# Substitutions in an antibody Fv against a thioredoxin-like ferredoxin

## The starting design

The starting design was an antibody Fv set against the thioredoxin-like [2Fe-2S] ferredoxin from Eubacterium, or possibly one domain of it. All structures and binding effects described here were computed, and none was measured.

Target sequence: MDHLQIEVCVCSACILKGAMDIIDSIESLGEVQDITGLQCSIEIKPVSCLGLPGHGKNSPIVRIGDNIIECATMETVMAHIMALA

Starting design: VH: DVQLQESGPSLVKPSQTLSLTCSVTGDSISNGKWSWIRKFPGNRLEYMGFVRSERDTYYNPSLKSRISITRDTSKNQYYLDLNSVTTEDTATYYCANGRLKYWGQGTLVTVSA VL: DIVLTQSPATLSVTPGNSVSLSCRASQSIDVQLHWYQQKSHESPRLLIKYAHLSISGIPSRFSGSGSGTDFTLSINSVETEDFGMYFCQQSEERPYTFGGGTKLEIK

Predicted structure:
């Protein structure tokens, strides 16, 4: 796998629940990727909506490949990145 | 902090090749995409292309047959070559990272006989 | 290519007042729209990414909104250092393109 795209919902509920911190952390990770030993490039894509119910309650919502991460934190997002890389 | 600095000639004659260097400090160019953008007289900006690796480059179709963007990771530099220039290539040339957040100061290149 | 149309071309404002700058895309670009400021003899400065996301170090009086085709940069209580050119740029599809700019000047 040469590229891993990470979609982060940037609706108001997701921003209030920390989506911006996740975006900033992933962007920073990409800038030092060669130091972390990841085998693929990471590309973050903020999106207006992931088409899922439960924004607010399940925010922030992140998609990595076919996986949907609800109540996402940087820790859960990173765990999924490492499992797929 | 990431810093980018353009260098190269300020005057190029028509039909010659315009060659510019971008020197990067504070980050390794082995990661991510590294871009060239130019600004024409009259405030029109044009995205020219990027290099990520020797096999992962992009060139604006308007420049495709004339442009080459390459890198030297050992020097932490990347380069713009624009062949067969005309006076219409007179512009301020900027290097920038792939997300266009960090920009060089810009260098004015005039194409004139 | 995706055409970004900025309006107005020039906007005259008295410091302290608020303004809105428009950017309209020729097709939907979701939130893949970014705003830049460029003052005379300076490089472009990223103000807002992905239509409304803030950038560290940018004053909070700058905010962005919109999705799809219609986007707005708002400057609440314009300050004298805000005068200059403002460009929108899209990253939805290649080639990435810029709008023609809005000049913000003192009234």
């Amino acid at each position: 796998m040469d590229h891993l795209q990470i979609e982060v919902c940037v609706c108001s509920a997701c921003i209030l629940k920390g989506a911006m911190d996740i975006i900033d952390s992933i962007e920073s990770l990409g800038e030092v990727q060669d130091i972390t030993g990841l085998q693929c490039s990471i590309e973050i894509k903020p999106v207006s909506c992931l088409g899922l119910p439960g924004h607010g309650k399940n925010s922030p919502i992140v998609r990595i490949g076919d996986n949907i991460i609800e109540c996402a934190t940087m820790e859960t997002v990173m765990a999924h990145i490492m499992a797929l890389a | 902090d990431v810093q980018l600095q353009e260098s190269g000639p300020s005057l190029v004659k028509p039909s010659q090749t315009l060659s510019l260097t971008c020197s990067v400090t504070g980050d390794s160019i082995s990661n991510g995409k590294w871009s060239w953008i130019r600004k024409f007289p009259g405030n029109r900006l044009e995205y020219m292309g990027f290099v990520r690796s020797e096999r992962d480059t992009y060139y604006n179709p308007s420049l495709k047959s004339r442009i080459s963007i390459t890198r030297d990771t050992s020097k932490n530099q990347y380069y713009l070559d624009l062949n067969s220039v005309t006076t219409e290539d007179t512009a301020t040339y900027y290097c920038a990272n792939g997300r266009l957040k960090y920009w060089g100061q810009g260098t004015l290149v005039t194409v004139s006989a | 290519d995706i055409v970004l149309t900025q309006s107005p071309a020039t906007l005259s404002v008295t410091p302290g007042n608020s303004v809105s700058l428009s950017c309209r895309a020729s097709q939907s670009i979701d939130v893949q729209l970014h705003w830049y400021q460029q003052k005379s003899h300076e490089s472009p400065r990223l103000l807002i990414k992905y239509a409304h996301l803030s950038i560290s170090g940018i004053p909070s009086r700058f905010s962005g909104s919109g999705s799809g085709t219609d986007f707005t940069l708002s400057i609440n209580s314009v300050e004298t250092e805000d005068f200059g050119m403002y460009f929108c740029q899209q990253s939805e599809e290649r080639p990435y393109t810029f709008g023609g700019g809005t000049k913000l000047e003192i009234k």

Binder residues carry the prefix H: or L: for the heavy or light chain, and residues without a prefix belong to the target. Numbering runs sequentially along each chain.

The heavy chain met acidic residues with arginines. H:R52 formed a salt bridge with E43 and a hydrogen bond with S41, while H:R99 lay against E27 and paired with E31. The light-chain framework added L:K49, which bridged to D24 and E27.

CDR-L1 followed a target strand into the next loop. L:Q32 touched K45 and hydrogen-bonded to the P46 backbone, L:V31 rested on V47 and S48, and L:D30 hydrogen-bonded to S48. In CDR-L2, L:Y50 lay on P46, L:H52 met V10, and L:L53 covered V10, I15 and M20.

Each variant was built on and compared with the working design, meaning the best design up to that point.

## H:D27Q

With H:D27Q, predicted affinity improved over the starting design. The aspartate in CDR-H1 had only grazed E31, in a target helix, whereas glutamine packed against it. Nearby, H:N31 gained a hydrogen bond to the D34 backbone. Glutamine is longer and uncharged, so it probably reached this acidic surface with less repulsion. The substitution was carried forward.

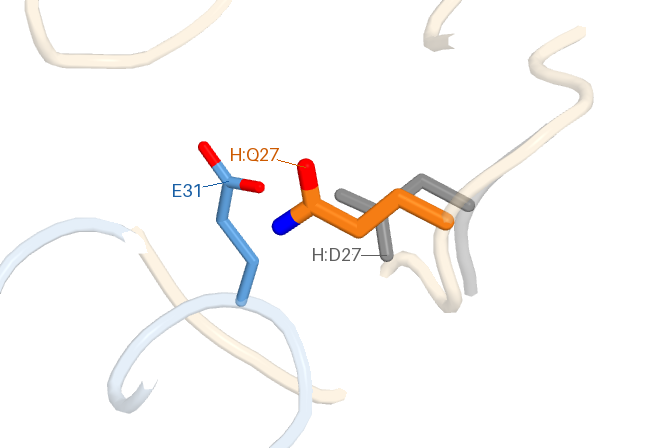
H:D27Q beside target E31, with the old side chain in gray, the new one in orange and the target in blue. Throughout, dashed lines are the polar contacts of just the one model drawn; the text counts only contacts that most of the models share.

## H:N31L

The H:N31L variant's affinity was estimated to be lower than that of the working design. This CDR-H1 asparagine had lain along E31, V32, Q33 and D34, hydrogen-bonding to the backbone of E31 and D34 and to the D34 side chain. Leucine kept only a contact with E31. Its side chain is similar in size but cannot form hydrogen bonds, which likely explained the loss. Asparagine stayed.

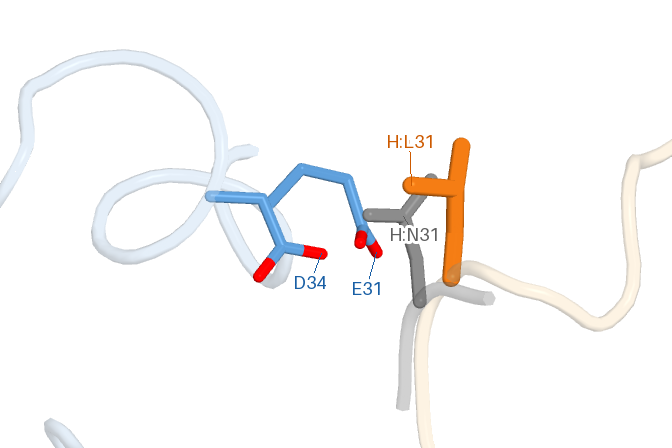
H:N31L with target E31 and D34, the old binder laid onto the new pose.

## L:L53F

When L:L53F was applied, binding was expected to weaken sharply. The CDR-L2 leucine had fitted against the hydrophobic side chains of V10, I15 and M20. The variant could not be placed reliably on the target, so its contacts were unknown. A larger, rigid ring may have been too much for this patch, and leucine was kept.

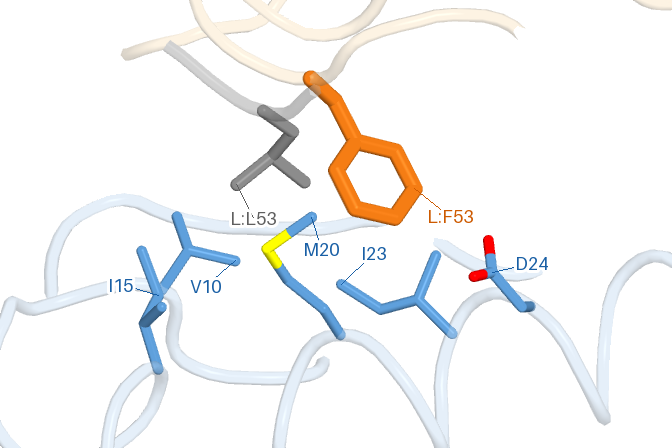
L:L53F with target V10, I15, M20, I23 and D24.

## L:Y96W

In this binder, L:Y96W boosted modelled binding. Neither tyrosine nor tryptophan at this CDR-L3 position touched the target consistently, so the contacts did not explain the gain. An indirect effect of the larger ring on neighbouring loops was one possibility. The substitution joined H:D27Q in the working design.

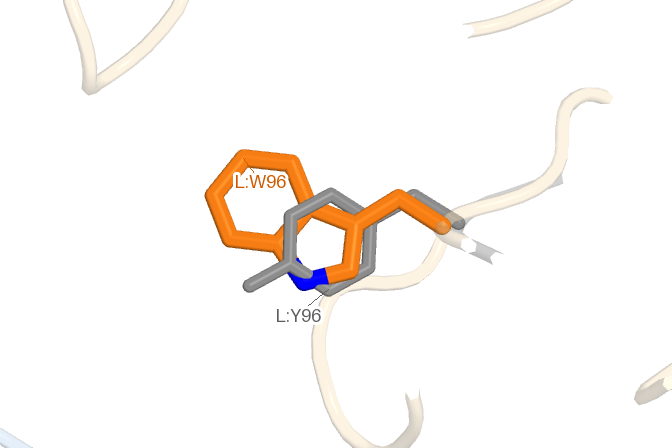
L:Y96W, with no target residue close enough to be drawn.

## L:Y50F

Relative to the working design, L:Y50F was predicted to make the Fv a far poorer binder. The CDR-L2 tyrosine had rested on P46, but with phenylalanine no dependable binding mode emerged. Only a hydroxyl group had been removed, which suggested that polarity mattered here, although the tyrosine had shown no hydrogen bond to the target. The variant was dropped.

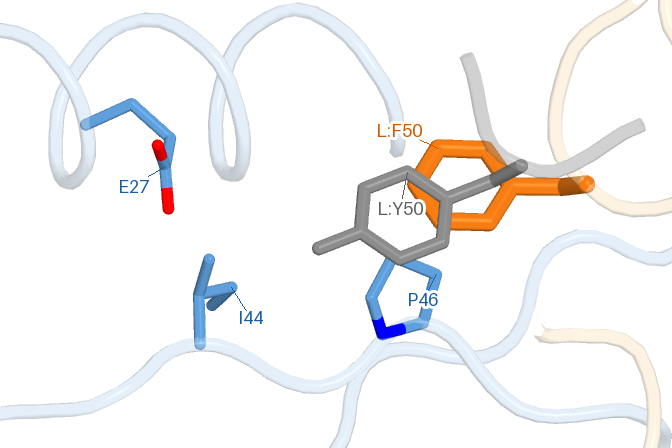
L:Y50F with target E27, I44 and P46.

## H:T57I

With H:T57I, computed affinity stayed at about the level of the working design. This CDR-H2 position made no lasting contact with the target before or after, which was consistent with a polar-to-hydrophobic swap having little effect. Threonine was retained.

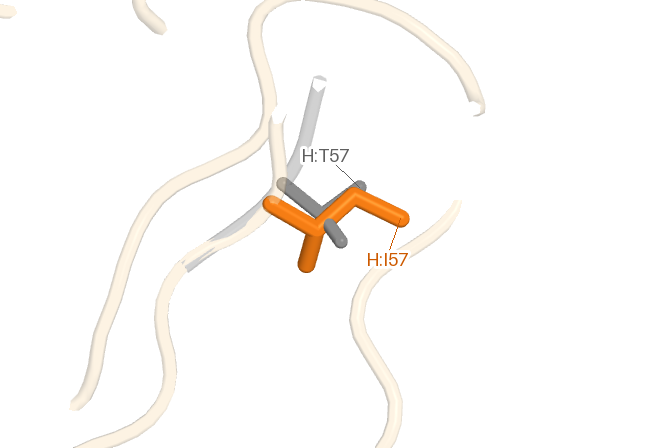
H:T57I, with no target residue near enough to show.

## L:Y50H

The L:Y50H variant's affinity was estimated to be close to that of the working design. Histidine lay on P46 as tyrosine had, and L:L53 also came into contact with that proline. A smaller ring that was still polar apparently served where phenylalanine had not. It offered no clear advantage, so tyrosine stayed.

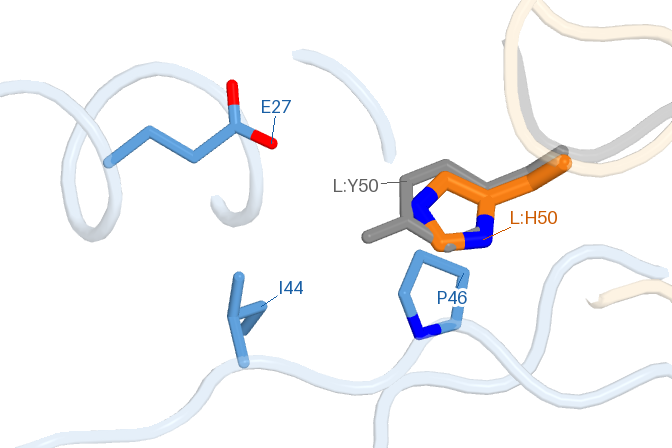
L:Y50H with target E27, I44 and P46.

## L:V31L

When L:V31L was applied, the hold on the target was expected to weaken. Leucine in CDR-L1 still touched V47 and S48, and L:L53 gained a contact with P46. However, H:R52 lost its salt bridge with E43, L:D30 its hydrogen bond to the S48 backbone, and L:H52 its hydrogen bond to the V10 backbone.

The longer side chain may have shifted the whole Fv, preserving its own contacts at the expense of polar ones elsewhere. Valine was kept.

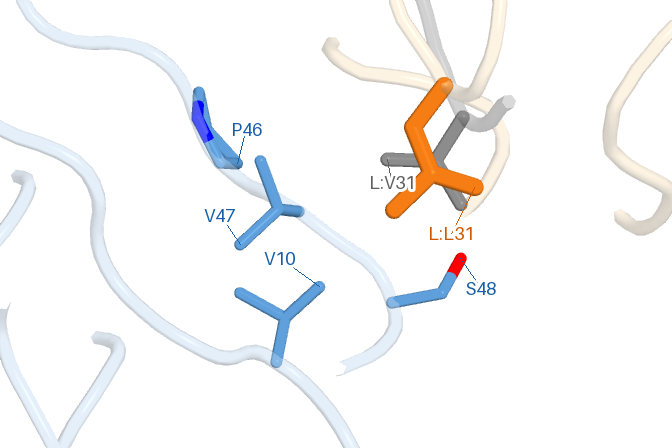
L:V31L with target V10, P46, V47 and S48.

## L:L53R

In this binder, L:L53R greatly reduced predicted binding. Leucine had covered V10, I15 and M20, whereas the arginine variant had no trustworthy placement. Acidic D24 and E27 lay nearby, but any attraction to them was probably outweighed by the cost of putting a long, charged side chain on a hydrophobic patch. The substitution was discarded.

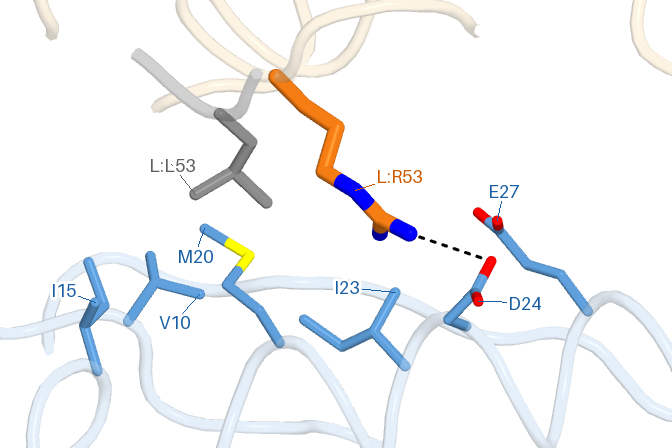
L:L53R with target V10, I15, M20, I23, D24 and E27.

## L:Y50S

Relative to the working design, L:Y50S gave a roughly equivalent binder in the prediction. Serine still touched P46, and L:L53 picked up a contact there, as it had in the histidine variant. An aromatic ring therefore seemed dispensable, perhaps because the nearby leucine helped cover the proline. The working design was unchanged.

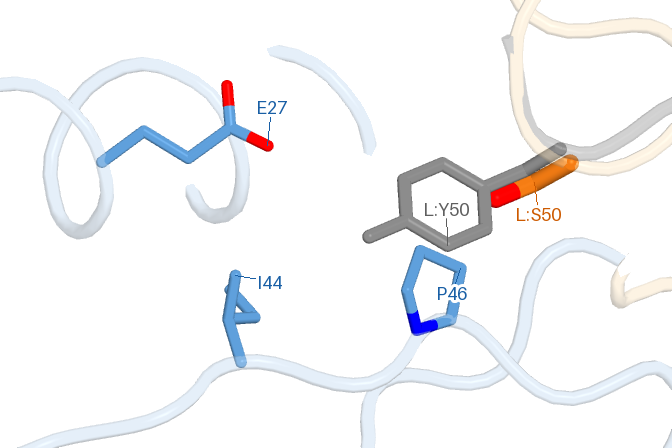
L:Y50S with target E27, I44 and P46.

## L:H52L

With L:H52L, modelled affinity rose above that of the working design. The CDR-L2 histidine had touched V10 and hydrogen-bonded to its backbone. Leucine gave up those contacts and settled against I15, in a target helix.

Hydrophobic contact with the isoleucine was plausibly worth more than a hydrogen bond that water could also supply. The substitution was carried forward with H:D27Q and L:Y96W.

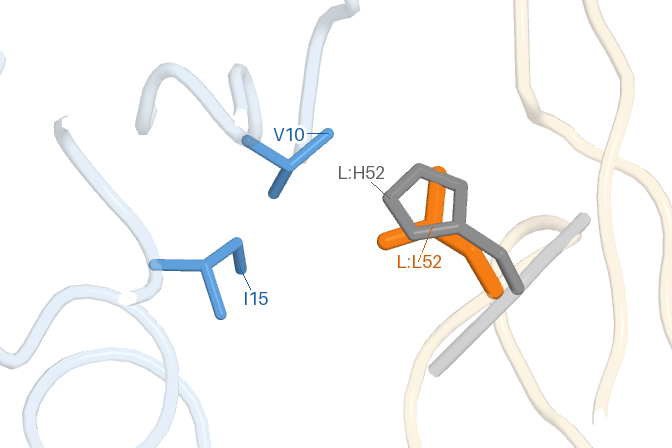
L:H52L with target V10 and I15.

## L:D30Y

The L:D30Y variant's affinity was estimated to be far below that of the working design. The CDR-L1 aspartate had hydrogen-bonded to both the backbone and the side chain of S48. With tyrosine, the position of the Fv became uncertain. A bulky ring probably could not reproduce the short carboxylate's grip on this target loop, and aspartate stayed.

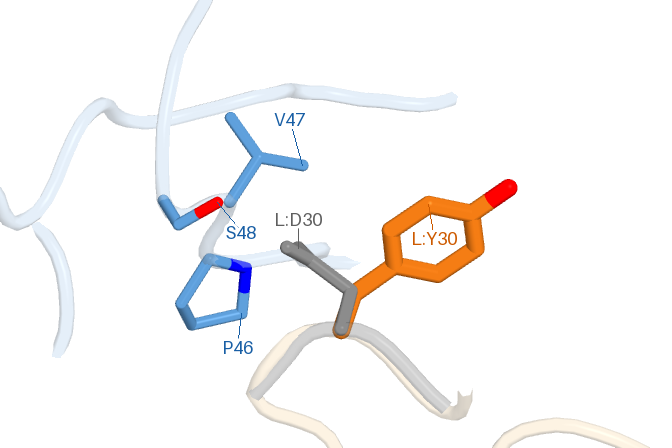
L:D30Y with target P46, V47 and S48, the variant laid onto the earlier design's pose.

## L:Y50D

When L:Y50D was applied, binding was predicted to weaken. Aspartate kept the contact with P46, and L:L53 gained one. Histidine and serine had shown the same pattern without a penalty, so packing did not explain the decline. Repulsion between the new negative charge and nearby E27 was a possible cause. The variant was set aside.

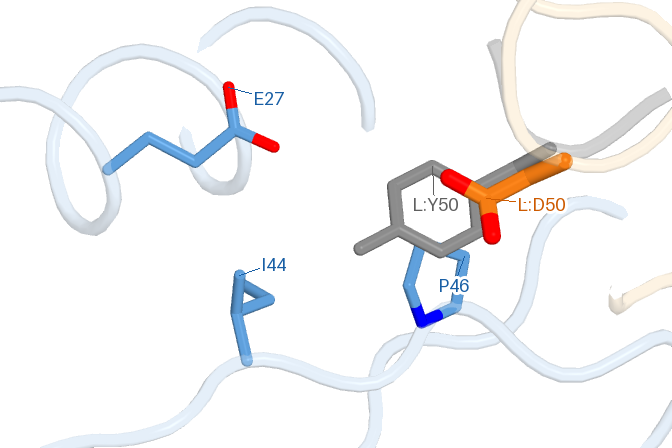
L:Y50D with target E27, I44 and P46.

## L:R94Y

In this binder, L:R94Y did not appreciably alter computed binding. Neither residue at this CDR-L3 position engaged the target steadily, so the lost positive charge had presumably contributed little. Arginine remained in the working design.

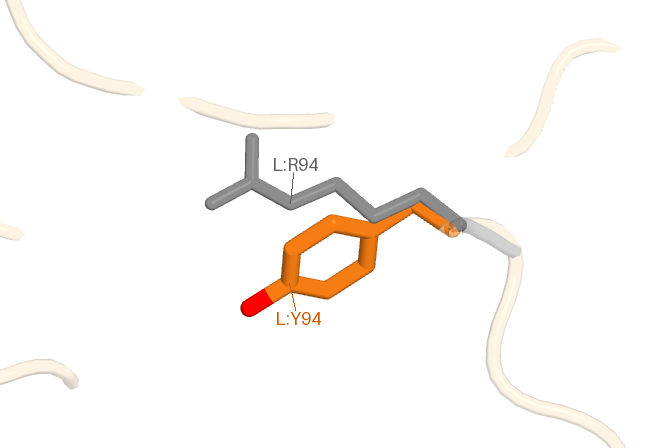
L:R94Y, with no target residue close enough to appear.

## L:L53I

Relative to the working design, L:L53I was predicted to make the Fv a poorer binder. By this stage the leucine lay on V10 and M20, while isoleucine reached only M20. Target K45 also lost its contact with L:Q32 and a salt bridge that it had formed with L:E92.

Isoleucine matches leucine in size but branches closer to the backbone, so shape appeared to matter as well as hydrophobicity. Leucine was retained.

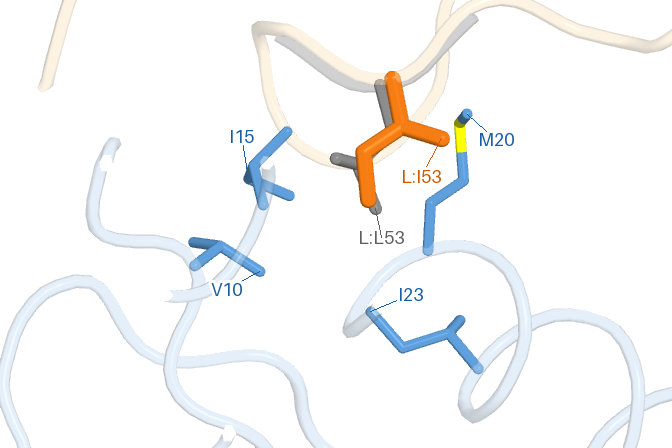
L:L53I with target V10, I15, M20 and I23.

## L:L53P

With L:L53P, predicted affinity diminished against the working design. Proline lost the contacts with V10 and M20 and made no stable new ones, and L:Q32 came away from K45. Elsewhere, L:K49 gained a contact with M20 and L:Y50 a hydrogen bond to E27, apparently too little to compensate. Proline was likely too short to cover the patch and may also have constrained the loop. It was not adopted.

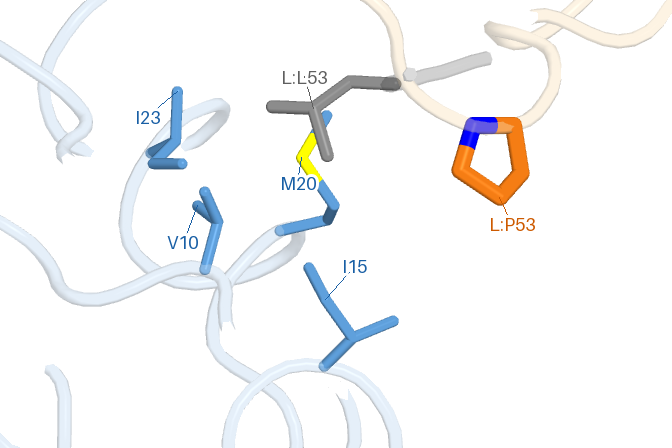
L:L53P with target V10, I15, M20 and I23.

## L:Y50W

The L:Y50W variant's affinity was estimated to be much lower than that of the working design. Tryptophan reached E27 and I44 as well as P46, but L:L53 lost its contact with V10. The bulky, mostly hydrophobic ring may have displaced that leucine, so that a wider footprint at one position spoiled the fit at another. Tyrosine stayed.

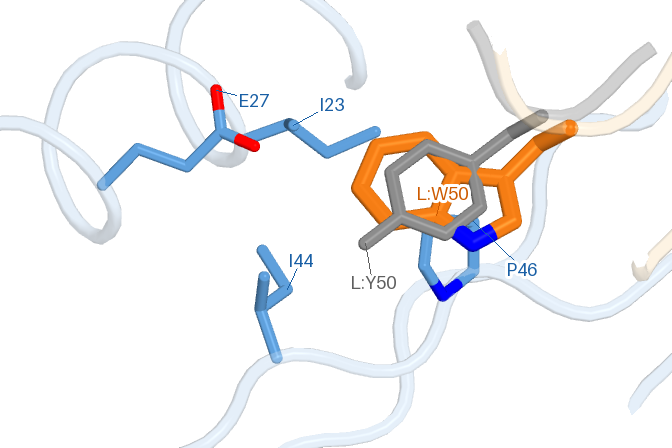
L:Y50W with target I23, E27, I44 and P46.

## The final design

The best design combined H:D27Q, L:Y96W and L:H52L. It was predicted to bind far better than the starting design, and its interface was modelled with moderate confidence.

Final design: VH: DVQLQESGPSLVKPSQTLSLTCSVTGQSISNGKWSWIRKFPGNRLEYMGFVRSERDTYYNPSLKSRISITRDTSKNQYYLDLNSVTTEDTATYYCANGRLKYWGQGTLVTVSA VL: DIVLTQSPATLSVTPGNSVSLSCRASQSIDVQLHWYQQKSHESPRLLIKYALLSISGIPSRFSGSGSGTDFTLSINSVETEDFGMYFCQQSEERPWTFGGGTKLEIK

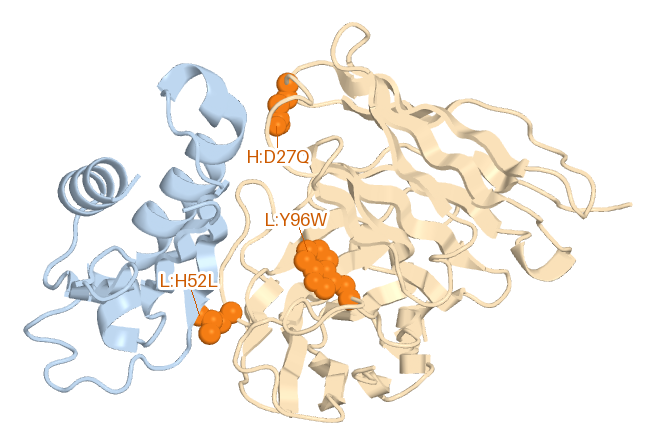
The whole final complex, with the target in pale blue, the binder in pale orange and the side chains that differ from the start as orange spheres.

## What this target wanted from a binder

Along the target's acidic surface, the predictions favored neutral amides in CDR-H1: glutamine over aspartate at H:27, and asparagine over leucine at H:31. Salt bridges ran from H:K33 and H:R52 to E43, from H:R99 to E27 and E31, from L:K49 to D24 and E27, and from L:E92 to K45. These charged binder residues were never substituted, so their individual worth was untested.

At the hydrophobic patch, the predictions favored leucines, with L:L52 on I15 and L:L53 on V10 and M20. Along K45 to S48, they favored compact residues, with L:D30 hydrogen-bonding and L:V31 packing beside the unvaried L:Q32. Position L:50 accepted tyrosine, histidine or serine, all able to offer an uncharged polar group. Tryptophan was preferred at L:96 despite having no steady contact.

The changes to avoid most, according to the predictions, were phenylalanine or arginine at L:53, phenylalanine or tryptophan at L:50, and tyrosine at L:30. Isoleucine or proline at L:53, aspartate at L:50, and leucine at L:31 or H:31 carried smaller but clear predicted penalties.